# Side-chain requirements of a minibinder against a Pyricularia DUF7053 protein

The target is a DUF7053 domain-containing protein from Pyricularia.

Target sequence: MVAQMTIEVSYPLPPDLPPSAVLAALHTSYEPLMKPHPFQKGFKRRPLSVDEVVDDPFFRADGRKLESYEVSDRIPILPGVHKDITVPAVFQSFDGGVRCRADAPGGVRIWSVYEPRKAAAAGGESGGAGFELHETAVIECSAIFKRFVAKNFETSHRENLKGIVGLLADMHRQGEKRGVLTGM

Starting binder sequence: NEFLRALIKQLHPLLKRRRRAAANGDDDGDEGEEIMEDLMNVLIQIAFAVRGNPVATRMVKTFARRLASQ

Structure prediction before any mutation:
Amino acid sequence: MVAQMTIEVSYPLPPDLPPSAVLAALHTSYEPLMKPHPFQKGFKRRPLSVDEVVDDPFFRADGRKLESYEVSDRIPILPGVHKDITVPAVFQSFDGGVRCRADAPGGVRIWSVYEPRKAAAAGGESGGAGFELHETAVIECSAIFKRFVAKNFETSHRENLKGIVGLLADMHRQGEKRGVLTGM
Amino acid sequence: NEFLRALIKQLHPLLKRRRRAAANGDDDGDEGEEIMEDLMNVLIQIAFAVRGNPVATRMVKTFARRLASQ
């Protein structure tokens, strides 16, 4: 009755955004992981629940403190018709990136790991020595939705990564600009 | 019982801070929320350490629920 699938998606970092800056930004605030989501209309810190996390081996004892957020989305159904949903999201930073578990309506659960990494070179065709933001995501859903999820999940998450990288790049450029102006 | 005693001992500094904040009238503000989040994170780390022991896990869950309801 429940189906599970794993997807890996990546999006290249622009040359002026080093992977260390991505990691530092994500370890400072999880807002860049939530803010660019399509249809997102808000998010706020929510109380952390032991019951929500204690039995999930995705979260590790060697990780940092867990933080819980409530992400609010307004999903368009038809012209002039929408559905408001609430998605609890629990984050845990670790040395190489960030873990996130999101609980969408209908029993949908997504475990995502975000890591900046060196982009894989295609054999002989590419001298691509750049960096990327990588997401490994496991999605659990009703088997009824498996085909729809499998068809749309990778594209949707790649578009999310594009938004995340864009925001991180903008934040980095603003930080460099302020540092030059202040001399610090 | 030994587990419960160890649990309370590990939480004691935060429980003391919570009592101090309540005595000063600060337990409903940002200080109280920070202390509660710190308490829950300590409990989560203890629960991670006792994974595979359902009795210990249930004791941690029960204790966390009591704190959250106060």

All structures and binding effects described here are inferred by computation, not observed in experiments.

## 1. E34→R

The first mutant reverses the charge of binder E34, a helix 2 residue with no stable target contact. Predicted affinity is higher, and the mutant becomes the template for further edits. R34 also lacks a stable partner, but binder M40 now meets target L48 and V50, suggesting an indirect effect.

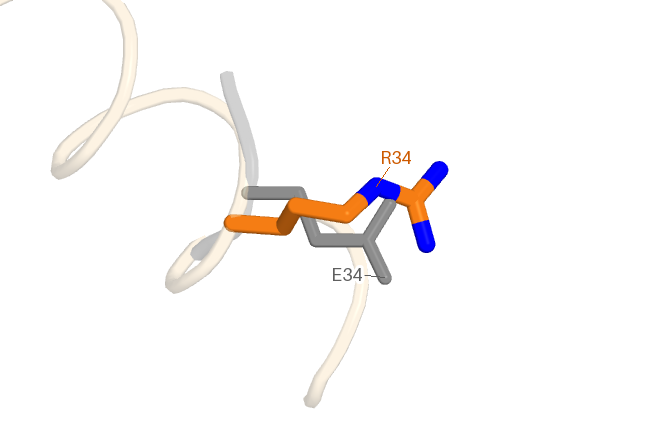
E34→R, with the old side chain gray and the new one orange; target residues, otherwise blue, are too distant to appear. Throughout, dashed lines are the polar contacts of just the one model drawn; some don't hold up in repeat predictions, and the text doesn't count them.

## 2. F48→W and R51→M

Binder F48, in helix 2, rests against target F59, R60 and A61, while loop residue R51 hydrogen-bonds to the backbone of target V54, D56 and F59. Replacing both is predicted to weaken binding greatly, so the template stays. No reliable complex emerges. Methionine cannot reproduce arginine's hydrogen bonds, and tryptophan may be too bulky, but their effects are not separated.

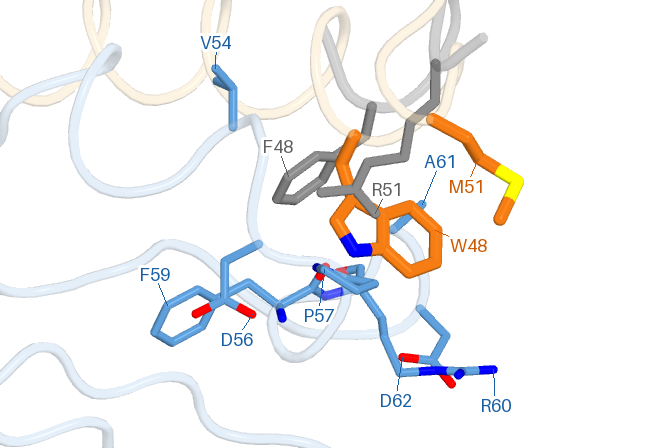
F48→W and R51→M, overlaid on the template's pose near target V54, D56 and F59.

## 3. M40→I and N41→L

In binder helix 2, M40 contacts target L48 and V50; N41 lies against target K65 and hydrogen-bonds to the L66 backbone. The mutant is inferior by the score and is dropped. I40 keeps both partners, whereas L41 touches target L66 without a hydrogen bond. Binder D38 loses its salt bridge to target K65. These polar losses probably outweigh a new contact between binder F48 and target V53.

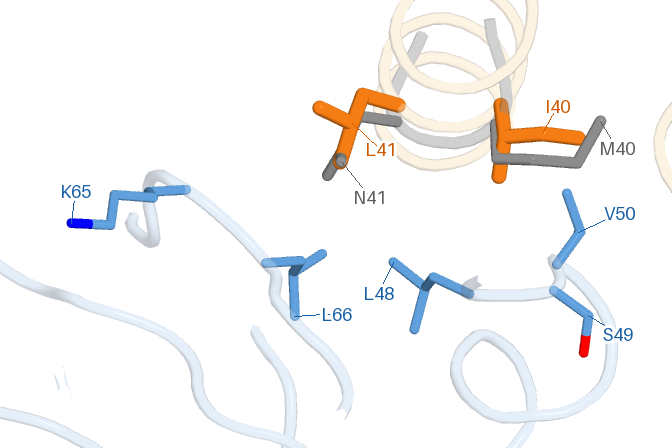
M40→I and N41→L beside target L48, V50, K65 and L66.

## 4. N41→D and I44→L

Binder N41 bonds to the target L66 backbone, and I44, a helical turn away, sits among target L48, V50 and V53. Predicted affinity is far lower, and neither edit is kept. The binder cannot be placed with confidence. Although both edits look conservative, aspartate lacks asparagine's hydrogen-bond donor and leucine branches differently from isoleucine; either could spoil the fit.

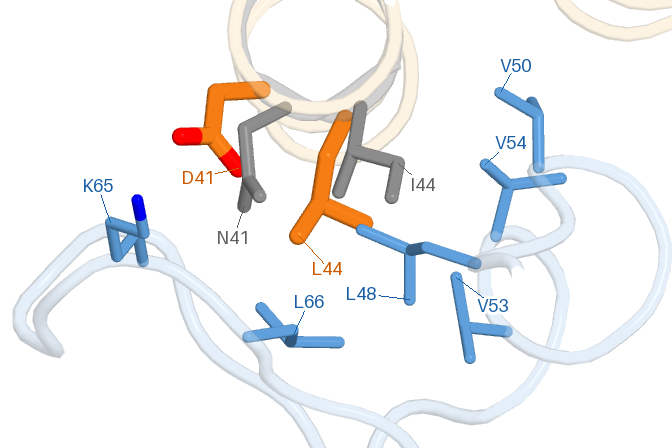
N41→D and I44→L, overlaid on the template's pose near target L48, V50, V53 and L66.

## 5. Q45→H and T62→S

Binder Q45, in helix 2, only grazes target A61, G63 and R64, and T62, in helix 3, has no lasting contact. Together the edits are expected to enhance affinity, and both enter the template. H45 hydrogen-bonds to the target G63 backbone, and binder I44 reaches target V54. A firmer hold on the target loop is a plausible cause, though S62 may contribute.

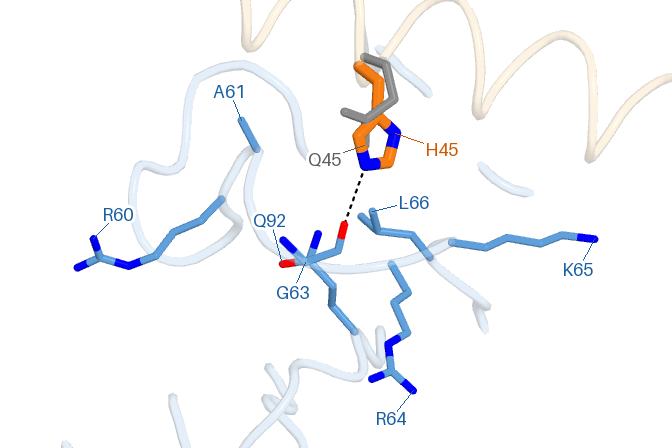
Q45→H beside target A61, G63 and R64.

## 6. M40→F, H45→I, F48→I and A64→M

Binder M40 and helix 3 residue A64 both touch target V50, with M40 also reaching L48. Binder H45 and F48 engage the target loop from F59 to L66. This combination is far inferior by the score and is discarded. Its bound arrangement is uncertain, but loss of the histidine's hydrogen bond or crowding around target V50 could be responsible.

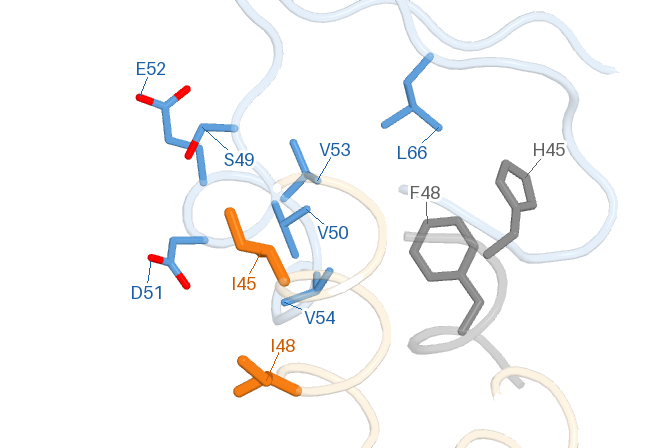
F48→I and H45→I, overlaid on the template's pose, with target V50, V53, V54 and L66.

## 7. M40→Q, F48→M, V50→N and A64→S

Binder M40 contacts target L48 and V50, F48 meets target F59, R60, A61 and L66, and A64 touches target V50. The binder's own V50, in helix 2, has no regular partner. The edits are predicted to strengthen binding, and all are carried forward.

Q40 retains target L48, M48 retains F59 through A61, and S64 adds a hydrogen bond to the target V50 backbone. Binder I44 trades target V54 for S49 and L66, while H45 gains a bond to the target R64 backbone. The added hydrogen bonds may explain the gain, but no single edit can be credited.

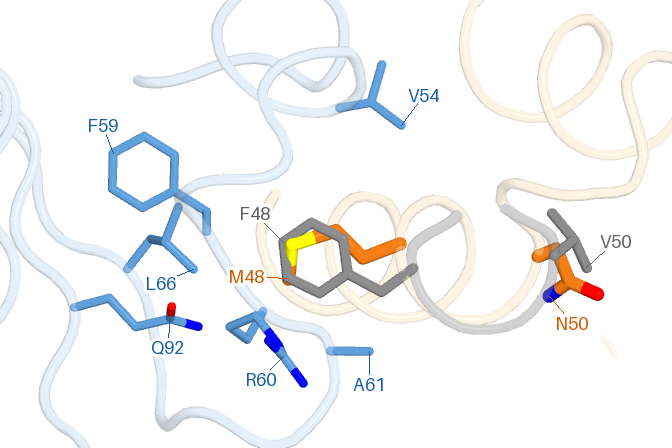
F48→M and V50→N, with target F59, R60 and A61.

## 8. I44→Y and R65→H

Binder I44 nestles among target L48, S49, V50, V53 and L66, while R65, in helix 3, forms a salt bridge with target D51. The mutant is expected to reduce affinity sharply and is set aside. No dependable binding mode is found. Tyrosine may overfill the hydrophobic site, and the shorter, mostly neutral histidine is unlikely to preserve the bridge.

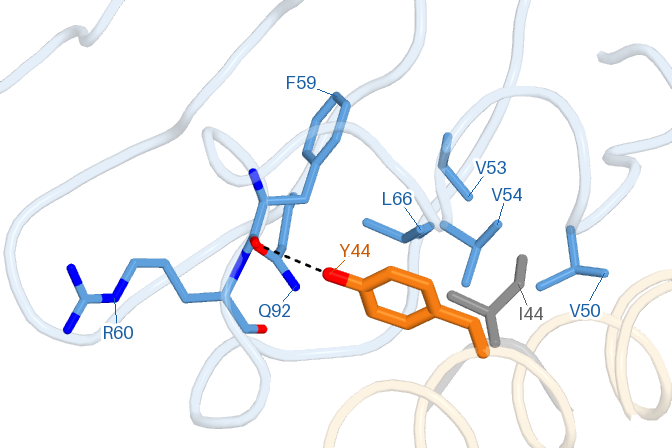
I44→Y near target V50, V53, V54 and L66.

## 9. E37→N and N41→E

Binder E37, in helix 2, forms salt bridges with target R45 and K65, and N41 bonds to the target L66 backbone. With these edits predicted affinity is lower, leaving the template unchanged. N37 touches target P47, and E41 pairs with target K65 but loses the backbone bond. Binder D38 also loses target K65, and H45 its bond to target G63. The new salt bridge apparently cannot replace this polar network.

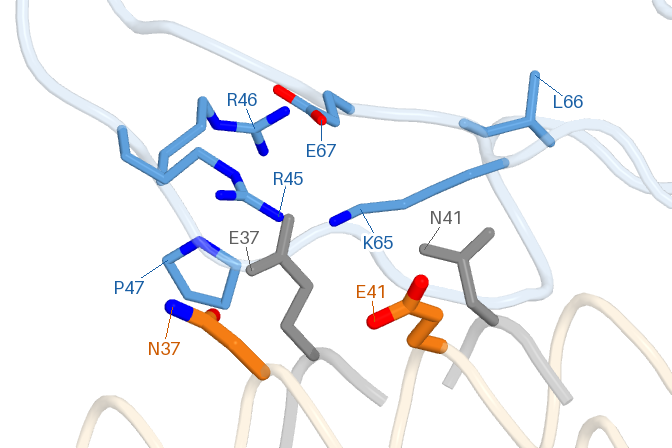
E37→N and N41→E beside target R45, P47, K65 and L66.

## 10. E37→V, A47→W, M48→W and K61→R

In binder helix 2, E37 pairs with target R45 and K65, A47 touches target V54, and M48 covers target F59 through A61. K61, in helix 3, meets target V54 and pairs with D55. Binding is predicted to weaken markedly, and the template is retained. Without a credible complex, lost salt bridges and crowding by the tryptophans remain only possible causes.

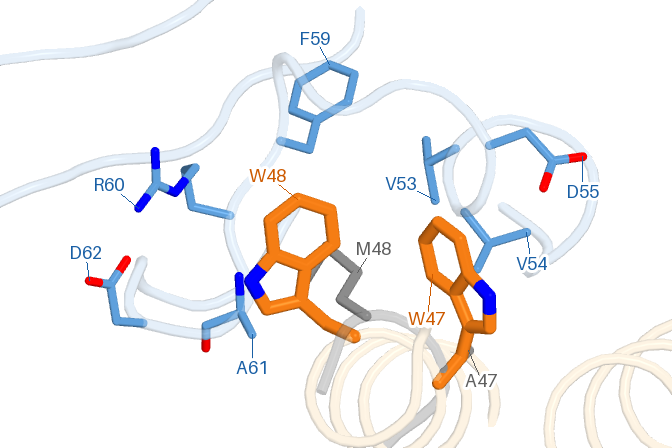
A47→W and M48→W, overlaid on the template's pose near target V54, F59, R60 and A61.

## 11. E37→K and Q40→R

Binder E37 complements the positive charges of target R45 and K65, while Q40 leans on target L48. By the score this mutant is inferior, and it is not adopted. K37 merely brushes target E67, although R40 reaches target L48 and V50. Binder A47 loses its contact with target V54, and R51 its bond to that residue. Placing lysine beside a basic patch is the likely liability.

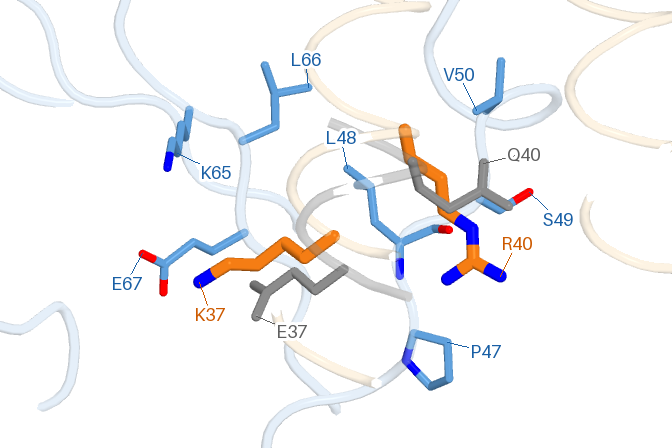
E37→K and Q40→R, with target L48, V50, K65 and E67.

## 12. H45→F and S64→L

Both binder residues hydrogen-bond to target backbone, H45 at G63 and R64, and S64 at V50. Predicted affinity is much lower, so both stay as they were. The mutant's placement is unresolved. Neither new side chain can hydrogen-bond and both are larger, which could account for the decline.

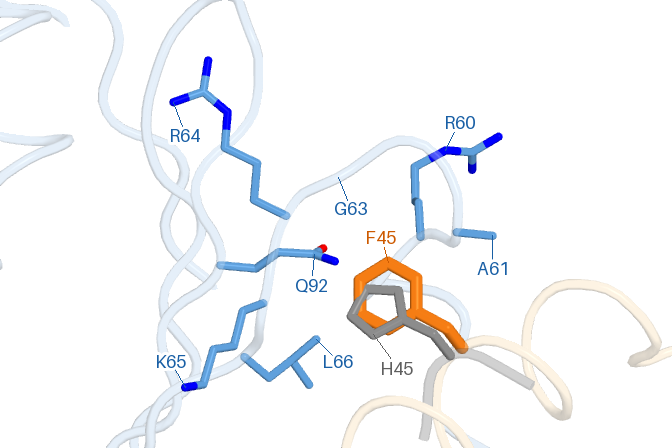
H45→F near target A61, G63 and R64.

## 13. I44→G and R51→L

Binder I44 occupies the hydrophobic patch around target V50, and R51 holds the backbone of target V54, D56 and F59. The pair is expected to reduce affinity severely and is rejected. No trustworthy complex results. Glycine removes the packing side chain and may loosen the helix, while leucine cannot supply arginine's hydrogen bonds.

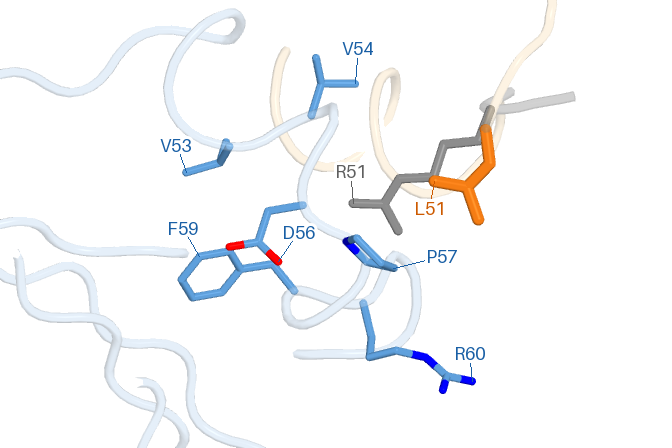
R51→L, overlaid on the template's pose near target V54, D56 and F59.

## 14. D26→L and T57→V

Binder D26 lies in a loop without persistent target contact, and T57, in helix 3, just skims target V54. The mutant is superior by the score and becomes the template. V57 now sits against target V54, as does binder R51, while L26 remains unengaged. Exchanging threonine's hydroxyl for a methyl plausibly suits this nonpolar neighbour, though an indirect contribution from L26 cannot be excluded.

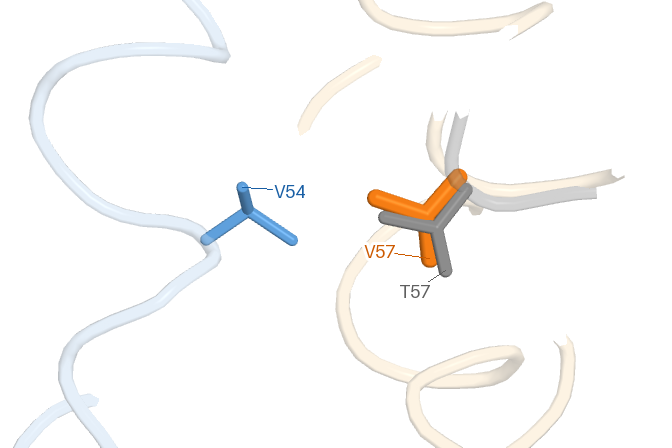
T57→V beside target V54.

## 15. D38→F, L43→P, H45→R and R65→K

Binder D38 and R65 form salt bridges with target K65 and D51, respectively. H45 bonds to the target R64 backbone, and L43 lightly touches target V50. The edits are predicted to weaken binding substantially, and none is kept. The bound geometry is undetermined. Proline probably disrupts helix 2, and phenylalanine cannot form a salt bridge, but the other edits may also matter.

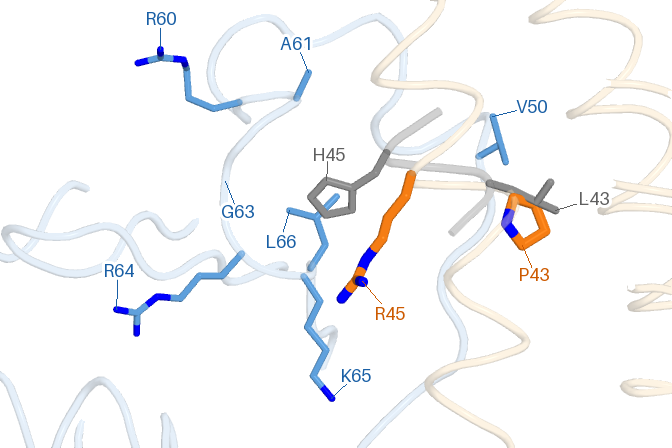
H45→R and L43→P, with target V50, G63 and R64.

## 16. L11→G and V55→E

Neither binder L11, in helix 1, nor V55, in helix 3, contacts the target consistently. Predicted affinity is lower, and the template stands. The new residues also lack partners, and an added contact between binder H45 and target G63 does not explain the result. The binder's own fold may be destabilized.

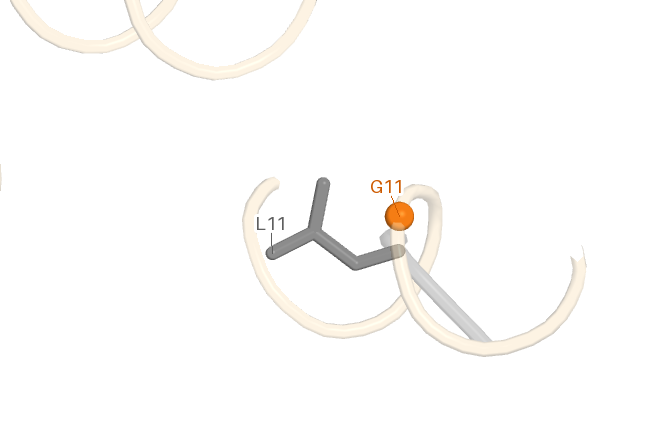
L11→G, with no target residue near enough to be drawn.

## What the predictions favor

The best design is mutant 14, which carries E34→R, M40→Q, Q45→H, F48→M, V50→N, T62→S and A64→S alongside D26→L and T57→V. Its predicted affinity is far higher than that of the starting binder, and its interface is modelled with confidence.

Final binder sequence: NEFLRALIKQLHPLLKRRRRAAANGLDDGDEGERIMEDLQNVLIHIAMANRGNPVAVRMVKSFSRRLASQ

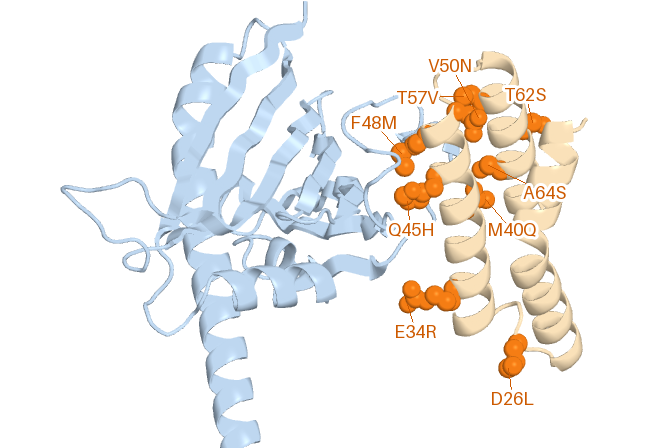
The final complex, with the target pale blue, the binder pale orange and side chains that differ from the start as orange spheres.

The predictions favor compact nonpolar side chains on binder helices 2 and 3 against target L48, V50, V53, V54 and L66. Binder I44 is central, supported by A47, V57 and V60. Methionine or phenylalanine at binder position 48 suits target F59 through A61.

Around this core, they favor hydrogen bonds to the target backbone: binder N41 to L66, H45 to R64, S64 to V50, and R51 to V54, D56 and F59. They also favor complementary charges, with acidic binder E37 and D38 facing target R45 and K65, and basic binder K61 and R65 facing target D55 and D51.

The predictions argue against nonpolar replacements for those hydrogen-bonding residues, an acid at binder position 41, loss of the acid at 37, added bulk at 44, 47, 48 or 64, and glycine or proline within the helices. Because these edits occur only in combinations, each caution is an inference rather than an isolated effect.